Mutating an antibody Fv against a bacterial thioredoxin domain-containing protein

The target was a thioredoxin domain-containing protein from bacteria, with this sequence: MIPDYTESNFAGIEHGNGVAVIRFHAPWCEPCRRSEHLFDEAVTLFPAAVRAGKVNVMQAPVLAAKYAVWGLPVVLIFKDGREFARISGPQTASVFGEAVHDALL

Its binding site was a patch of loops and neighbouring helices. The binder was an antibody Fv, whose heavy and light chains began as: VH: QVQLVQSGAEVKKPGASVKVSCKASGYTFTSFYIHWVRQAPGQGLEWMGWIYPGIGVTNYAQKFQGRVTMTRDTSISTAYMELSRLRSDDTAVYYCARQGGGFTSQAAKALAYWGQGTLVTVSS VL: DIQMTQSPSSLSASVGDRVTITCRASQSVYNELNWYQQKPGKAPKLLIYAADNLQSGVPSRFSGSGSGTDFTLTISSLQPEDFATYYCQQSYVPPLTFGQGTKVEIK

Predicted complex (target, then binder):
């Protein structure tokens, strides 16, 4: 189960250590709906220490603005609470996996 | 009722800077993106960038990166666009525009409300 | 950057005519395409957002269609107040680019 984040519970990501993989999306976003299963699959392949999460920009507009999220979907990879990488648009599990391995190095 | 009122026309010399204001009323200023769009005489519309006034985050079109600064003063519900090192081809009408409804609407990515425009003329 | 190309650049039409303006994106913008009307000396006015949604207060003779790269604005029965320049704009990713405009003139 991949947790949902808003401004109210995102502090653990921004102040935490290690790697977190956060997907920004919206309910009306067609490429988001078509690609969600690819992200969900990728998450099952991450090392156990890697955190995963989702942000619905409709419920968290300040987070979307803070991280300059406009085009959807986008996946942000945080390392030690700071943005390490950004993956725009629908992508395959291998793209996410490679980015996570880079962040873990 | 949403209203955006811009500062008056300006005449500048090449190399100077201009700062255009956009005073917002009729809504919660901090909760909606403000965009800046310009239009040279007889030409089309050109997007310059946006600011999210609640936290002051900006995004600039590459063409203006390094010359444009977008700011706001939340105490007076006013957005600003400053363009430096002006050239004659910066002569244009500059518009501020607010996004449609917040992130709860598909209109949030469209430019639903516009200021009246500010003519900036750059001539020697 | 995503380029937006409108066609035609201008057209002449009579009151009552059906008018169609097209807009092509250089890559998919899904449904994130907006249409604006602009009259001389005035700010643009939003007509259509997200490809086919009519903005509040816009007459029902205006409609939008399309997705991906190809979009159409239609005016079903042109009225005297519709002589203006029309712009498409993609809002999928920055920079939020406009088409070059289509001027609709009286025949």
């Amino acid at each position: 189960m991949i947790p949902d984040y808003t401004e109210s519970n995102f502090a653990g990501i921004e102040h935490g250590n290690g790697v977190a993989v956060i997907r920004f999306h919206a309910p009306w976003c067609e490429p988001c709906r078509r690609s969600e299963h690819l992200f969900d699959e990728a998450v099952t392949l991450f090392p156990a220490a890697v955190r995963a999460g989702k942000v619905n920009v409709m419920q968290a507009p300040v987070l979307a603005a803070k991280y300059a999220v406009w085009g959807l979907p986008v996946v942000l990879i945080f390392k030690d609470g700071r943005e390490f990488a950004r993956i725009s648009g629908p992508q395959t599990a291998s793209v996410f996996g490679e980015a996570v391995h880079d962040a873990l190095l | 009722q949403v209203q955006l009122v811009q500062s008056g026309a300006e005449v500048k010399k090449p190399g100077a800077s201009v700062k255009v204001s956009c005073k917002a009323s009729g809504y919660t200023f901090t909760s909606f993106y403000i965009h800046w769009v310009r239009q040279a005489p007889g030409q089309g519309l050109e997007w310059m960038g946006w600011i999210y006034p609640g936290i002051g985050v900006t995004n600039y079109a590459q063409k203006f990166q390094g010359r444009v600064t977008m700011t706001r003063d939340t105490s007076i519900s006013t957005a600003y666009m400053e363009l430096s090192r002006l050239r004659s081809d910066d002569t244009a009408v500059y518009y501020c525009a607010r996004q449609g409804g917040g992130f709860t609407s598909q209109a949030a990515k469209a430019l639903a409300y516009w200021g009246q425009g500010t003519l900036v003329t750059v001539s020697s | 950057d995503i380029q937006m190309t409108q066609s035609p650049s201008s057209l002449s039409a009579s009151v009552g005519d059906r008018v169609t303006i097209t807009c092509r994106a250089s890559q998919s913008v899904y449904n994130e395409l907006n249409w604006y009307q602009q009259k001389p000396g005035k700010a643009p006015k939003l007509l259509i957002y997200a490809a086919d949604n009519l903005q509040s207060g816009v007459p029902s003779r205006f409609s939008g269609s399309g997705s991906g790269t190809d979009f159409t604005l239609t005016i079903s029965s042109l009225q005297p107040e519709d002589f203006a320049t029309y712009y498409c704009q993609q809002s999928y990713v920055p920079p939020l680019t406009f088409g070059q405009g289509t001027k609709v003139e009286i025949k």

Residues are numbered sequentially along each chain, not by an antibody numbering scheme. Every structure and every effect on binding described here was computed from a prediction of the interface, not measured.

The starting interface centred on Trp70, in a loop of the target. Heavy-chain Tyr33, His35, Trp50 and Lys109 surrounded it, along with light-chain Pro94 and Leu96. Heavy-chain Lys109 also hydrogen-bonded to its backbone, and light-chain Ser91 bonded to it through the serine's own backbone. To one side, heavy-chain Tyr52, Ile55 and Val57 lay along the target helix carrying Ala65. Elsewhere, heavy-chain Phe103 met target Met58 and Pro61, heavy-chain Gln106 met target Trp28, and light-chain Tyr30 met target Pro31.

1. Mutating light-chain Tyr92 to Phe and Val93 to Ile, both in CDR-L3, was expected to weaken binding greatly. The original residues only grazed target Trp70 and Gly71, with the tyrosine also brushing Leu72 and Gly89. Losing a hydroxyl and adding a methyl group were conservative changes, yet the variant could not be placed reliably on the target. Such faint contacts did not explain the loss, and neither mutation was kept.

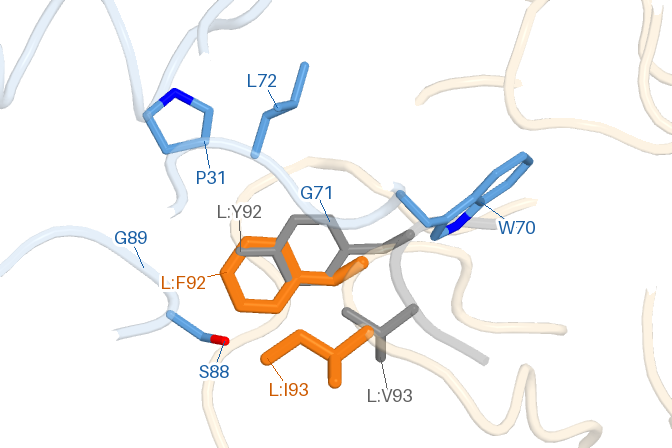
Light-chain Tyr92 to Phe and Val93 to Ile, with old side chains in gray, new ones in orange, and target residues including Trp70, Gly71, Leu72 and Gly89 in blue. These views use one predicted model apiece and draw its polar contacts as dashes; a bond that most other predictions lack is treated as absent in the text.

2. With light-chain Tyr92 to Val alone, predicted engagement of the target fell sharply. A short, branched side chain replaced the ring that had skimmed target Trp70, Gly71, Leu72 and Gly89, and no dependable bound structure emerged. The tyrosine may have supported the shape of CDR-L3, a job a residue can do while making little contact with the target. The starting design stood.

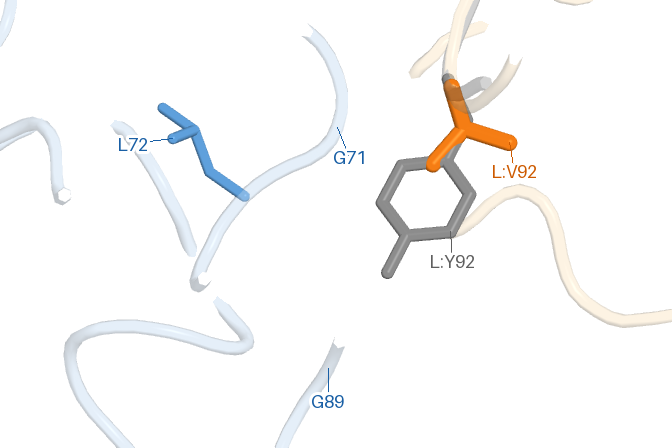
Light-chain Tyr92 to Val, laid onto the earlier design's pose, near target Gly71, Leu72 and Gly89.

3. For heavy-chain Lys109 to Phe in CDR-H3, paired with light-chain Val93 to Leu, modelled binding strength seemed far lower than for the best design so far. The phenylalanine lay against target Trp28, Trp70 and Leu72, the leucine reached target Ser88, and the backbone of heavy-chain Phe103 gained a hydrogen bond to target Trp28. However, the lysine's hydrogen bond to the backbone of target Trp70 was gone. Extra packing may have been a poor exchange for that polar anchor, although the leucine could also have contributed. Both mutations were dropped.

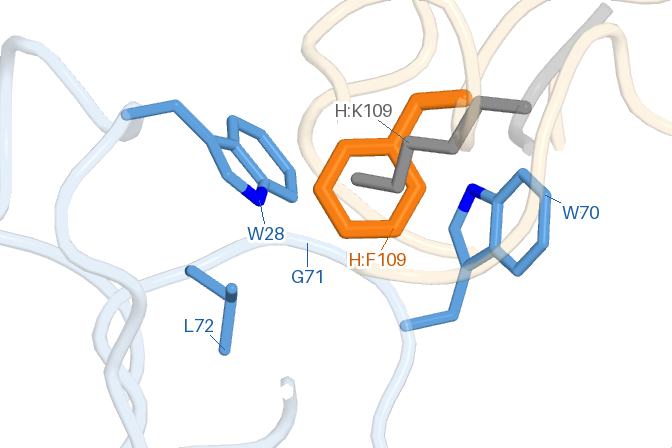
Heavy-chain Lys109 to Phe among target Trp28, Trp70, Gly71 and Leu72.

4. The form carrying heavy-chain Tyr33 to Glu in CDR-H1 and Phe103 to Gly in CDR-H3 was predicted to grip the target much less tightly. The tyrosine had rested against target Trp70, and the phenylalanine against target Met58 and Pro61. The new complex was too uncertain to read contacts from. Putting a charge beside a largely nonpolar ring and stripping a side chain from CDR-H3 were both plausible costs, but this step could not separate them. Neither was carried forward.

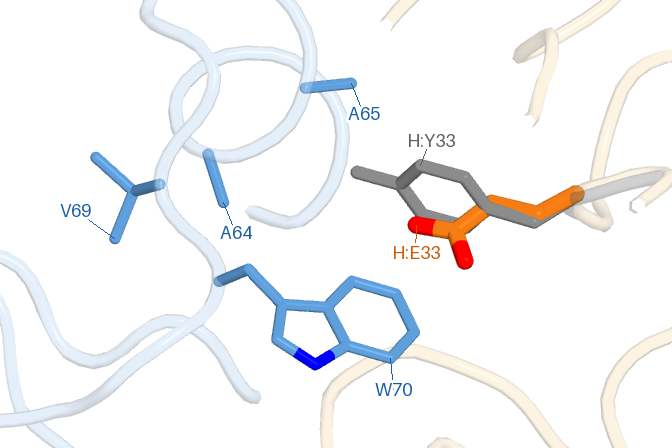
Heavy-chain Tyr33 to Glu, superimposed on the earlier design's pose, with target Ala64, Ala65, Val69 and Trp70.

5. Heavy-chain Tyr33 to Trp, together with light-chain Tyr92 to Phe, was expected to weaken binding severely. No trustworthy arrangement of the complex was found. Tryptophan kept an aromatic ring where the heavy-chain tyrosine had touched target Trp70, but its bulk may have crowded that pocket. The light-chain mutation had also been present in step 1, so its missing hydroxyl was another possible cause. Both tyrosines stayed.

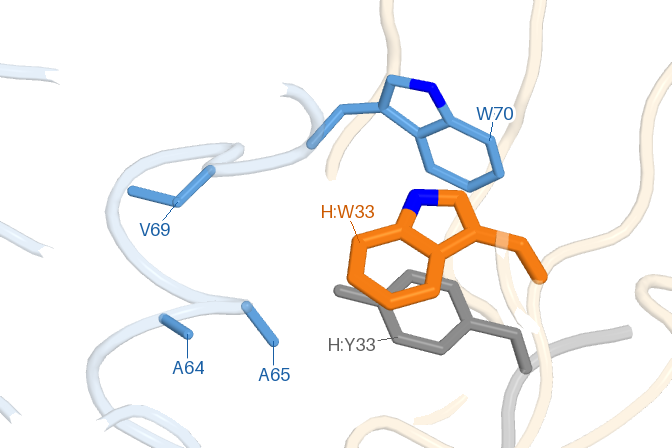
Heavy-chain Tyr33 to Trp beside target Ala64, Ala65, Val69 and Trp70.

6. After mutation of heavy-chain Tyr52 to Phe in CDR-H2, computed engagement of the target persisted about unchanged. The tyrosine had contacted target Ala65, whereas the phenylalanine also reached Pro61 and Val62 on the same helix. Meanwhile, heavy-chain Phe103 lost touch with target Met58. The hydroxyl appeared dispensable against this nonpolar surface, and the changes in packing may have cancelled out. With no clear gain, the mutation was not adopted.

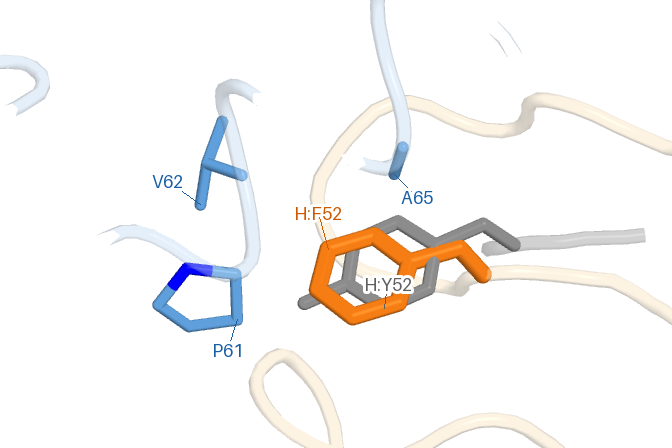
Heavy-chain Tyr52 to Phe with target Pro61, Val62 and Ala65.

7. Predicted binding strength for light-chain Leu96 to Trp, in CDR-L3, was far below that of the best design so far. The leucine had formed part of the pocket around target Trp70, and the variant had no convincing placement. A much larger side chain probably took up room that the target's own tryptophan needed. The leucine was retained.

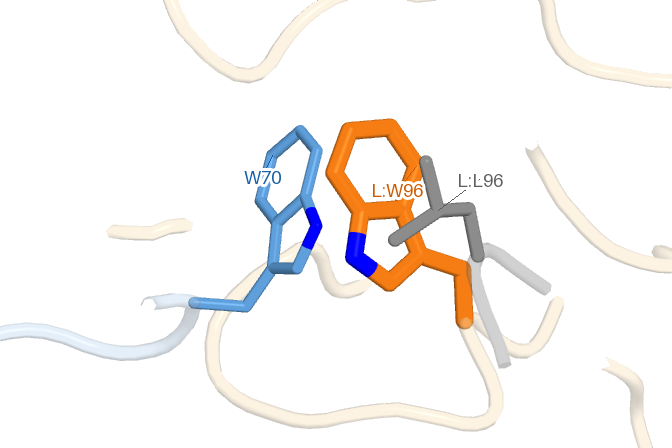
Light-chain Leu96 to Trp next to target Trp70.

8. The heavy-chain Phe103 to Tyr form of the binder was modelled as gripping the target about as tightly as the best design so far. The new ring lay against target Met58 and Pro61, just as the old one had. Its hydroxyl made no hydrogen bond to the target, which suggested that these nonpolar neighbours tolerated it without rewarding it. The starting design remained in place.

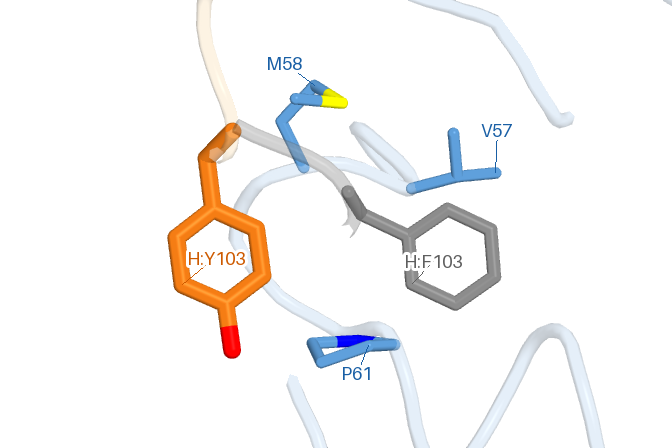
Heavy-chain Phe103 to Tyr near target Val57, Met58 and Pro61.

9. Heavy-chain Val57 to Leu, in CDR-H2, was expected to reduce binding by a wide margin. The valine had sat against target Ala65, while the leucine's contacts could not be established with confidence. Both residues are hydrophobic, but leucine is longer and branches farther from the backbone, so shape was the likely problem this close to the target helix. The mutation was discarded.

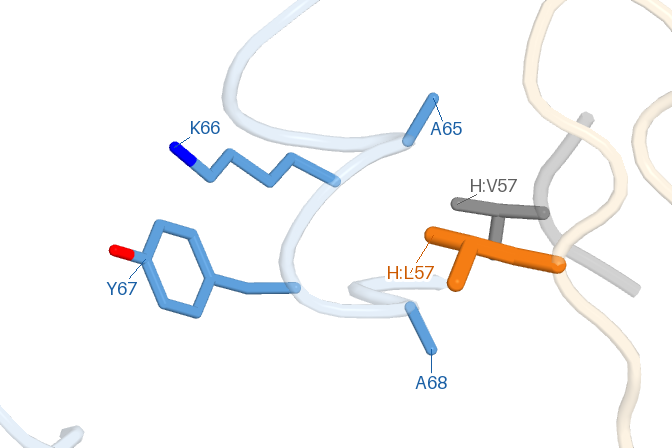
Heavy-chain Val57 to Leu alongside target Ala65, Lys66, Tyr67 and Ala68.

10. With heavy-chain Tyr52 to Gly and Ala108 to Ser, predicted engagement waned drastically. The tyrosine had leaned on target Ala65, while the alanine, in CDR-H3, had only brushed target Trp70. The variant gave no reliable complex. Since phenylalanine had been tolerated in step 6, losing the ring and loosening CDR-H2 was a reasonable explanation, though the serine could not be ruled out. Neither mutation was kept.

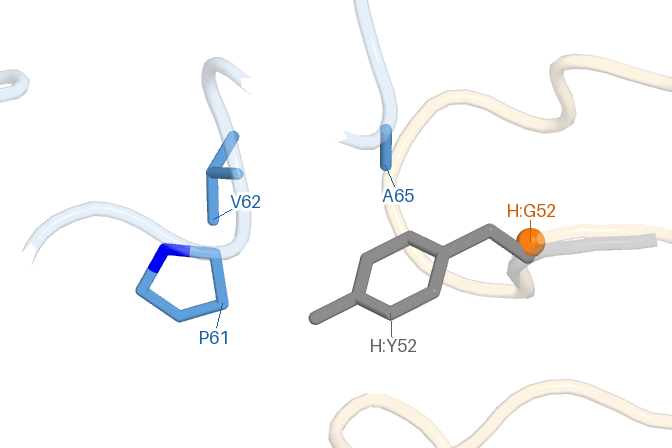
Heavy-chain Tyr52 to Gly, overlaid on the earlier design's pose, with target Pro61, Val62 and Ala65.

11. Computed binding strength for light-chain Leu96 to Ala seemed much lower than for the best design so far. The binder's position became uncertain, and the small alanine probably left a gap where the leucine had met target Trp70. Read alongside step 7, this suggested a position sensitive to size in both directions. The starting design was again carried forward.

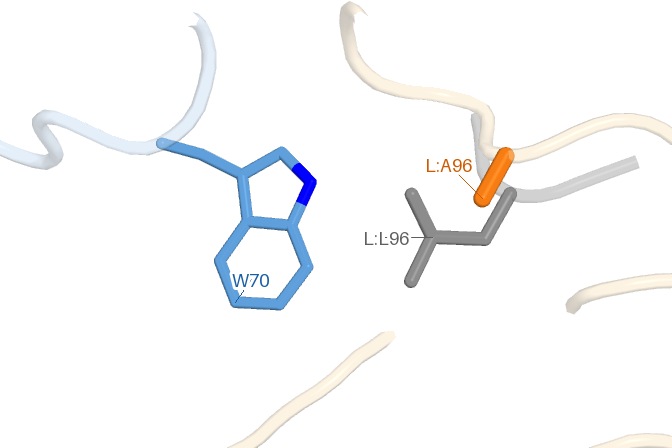
Light-chain Leu96 to Ala beside target Trp70.

12. The form with heavy-chain Val57 to Thr and Gln106 to Pro was predicted to grip the target more tightly. Threonine, unlike the leucine of step 9, is shaped much like valine, and it added a hydrogen bond to the backbone of target Ala65. The proline kept the glutamine's contact with target Trp28 and may have stiffened CDR-H3. In that loop, heavy-chain Phe103 left target Met58 and Pro61 for Trp28 and Trp70, and its backbone hydrogen-bonded to Trp28. Either mutation, or both, could have produced the gain, and together they became part of the best design so far.

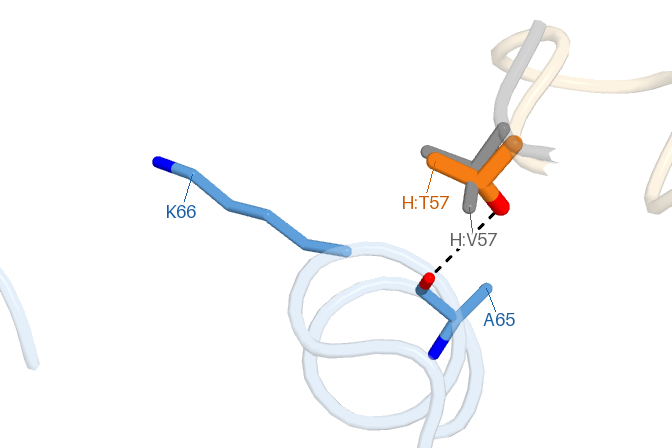
Heavy-chain Val57 to Thr with target Ala65 and Lys66.

13. On mutation of light-chain Tyr30 to Trp, in CDR-L1, modelled engagement of the target intensified. In the preceding design, the tyrosine had touched target Pro31 and Pro90. The tryptophan held those contacts and extended to target Glu30 and Arg34. Aromatic rings pack well against prolines and the carbon stems of long charged side chains, so the broader ring probably covered this patch more fully. It joined the mutations from step 12 in the best design so far.

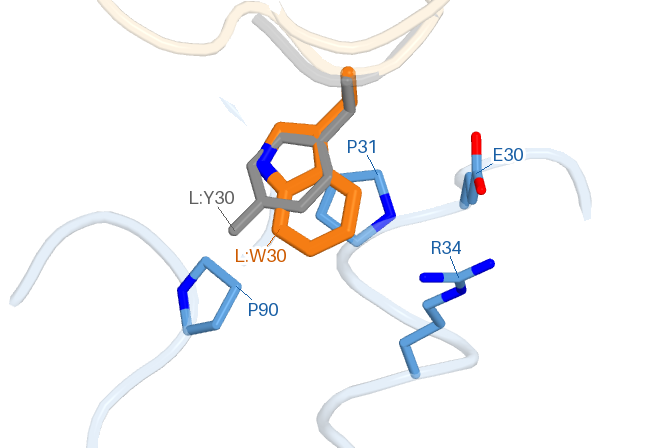
Light-chain Tyr30 to Trp among target Glu30, Pro31, Arg34 and Pro90.

14. For heavy-chain Phe103 to Lys with light-chain Pro94 to Tyr, predicted binding strength was far lower than for the best design so far. By then the phenylalanine lay against target Trp28, Val57 and Trp70, and the proline, in CDR-L3, also touched Trp70. No credible bound arrangement was obtained for the variant. The lysine may have brought a charge into a nonpolar cluster, and the tyrosine may have crowded the pocket or reshaped its loop. Their effects could not be told apart, and both were set aside.

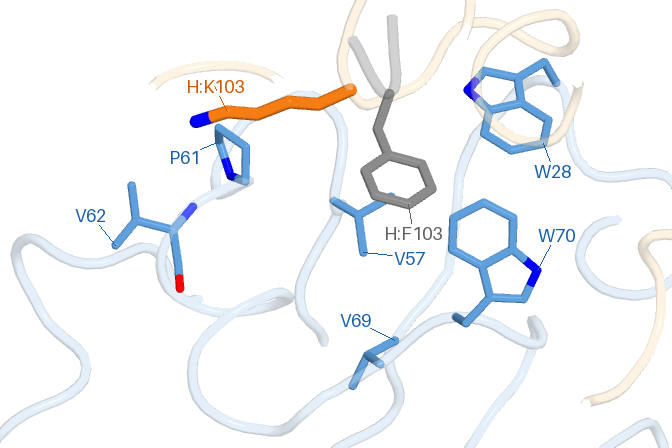
Heavy-chain Phe103 to Lys, laid onto the earlier design's pose, with target residues including Trp28, Val57, Pro61 and Trp70.

15. The heavy-chain Phe103 to Trp form was predicted to grip the target much more tightly. It preserved the hydrogen bond from its backbone to target Trp28 and the packing against target Trp28, Val57 and Trp70, while also reaching target Pro61 and Leu72. The larger ring system apparently filled this hydrophobic patch more completely. That reading fitted step 8, where tyrosine added no ring surface and brought no gain, although that step preceded the shift in CDR-H3 contacts. The mutation was kept.

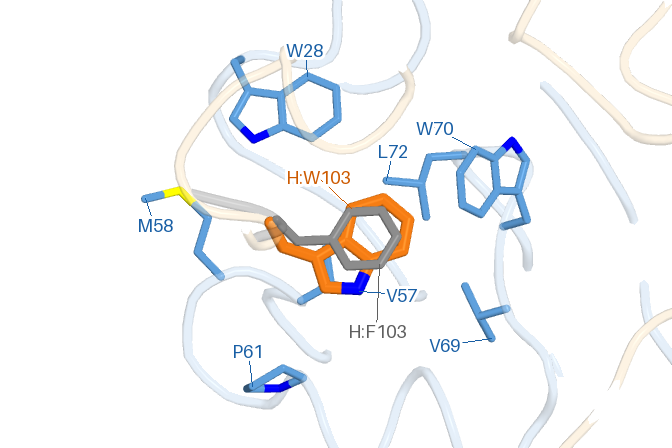
Heavy-chain Phe103 to Trp amid target residues including Trp28, Val57, Pro61, Trp70 and Leu72.

The best design overall combined heavy-chain Val57 to Thr, Phe103 to Trp and Gln106 to Pro with light-chain Tyr30 to Trp. It was predicted to bind far better than the starting design, and its interface was modelled with confidence. Its sequence was: VH: QVQLVQSGAEVKKPGASVKVSCKASGYTFTSFYIHWVRQAPGQGLEWMGWIYPGIGTTNYAQKFQGRVTMTRDTSISTAYMELSRLRSDDTAVYYCARQGGGWTSPAAKALAYWGQGTLVTVSS VL: DIQMTQSPSSLSASVGDRVTITCRASQSVWNELNWYQQKPGKAPKLLIYAADNLQSGVPSRFSGSGSGTDFTLTISSLQPEDFATYYCQQSYVPPLTFGQGTKVEIK

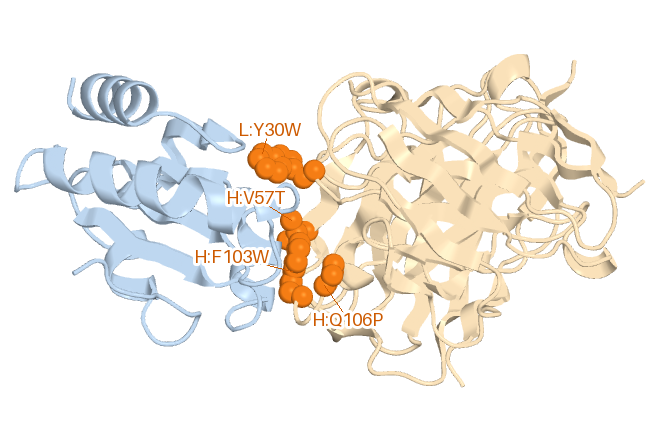
The whole final complex, with the target in pale blue, the binder in pale orange, and the side chains that differ from the start as orange spheres.

Against this target, the predictions favoured keeping the pocket around target Trp70 intact. Heavy-chain Tyr33, His35 and Trp50 and light-chain Pro94 and Leu96 lined it, while heavy-chain Lys109 and the backbone of light-chain Ser91 supplied hydrogen bonds. Light-chain position 96 preferred its medium-sized leucine to a much larger or smaller residue, and light-chain Tyr92 was best left alone despite its faint contacts. Replacing heavy-chain Tyr33 or Lys109, or light-chain Pro94, also looked risky, although those positions were changed only in pairs.

The predicted gains lay around that pocket. Broad aromatic side chains were favoured at heavy-chain position 103, against the hydrophobic patch that includes target Trp28 and Trp70, and at light-chain position 30, over target Pro31 and Pro90. Along the target helix bearing Ala65, either tyrosine or phenylalanine served at heavy-chain position 52, near the unchanged Ile55. A compact, hydrogen-bonding threonine at heavy-chain position 57 was favoured in combination with proline at heavy-chain position 106. The predictions argued against the longer leucine at heavy-chain position 57 and, on the weaker evidence of paired mutations, against glycine at heavy-chain position 52 or 103 and a charge at heavy-chain position 33 or 103.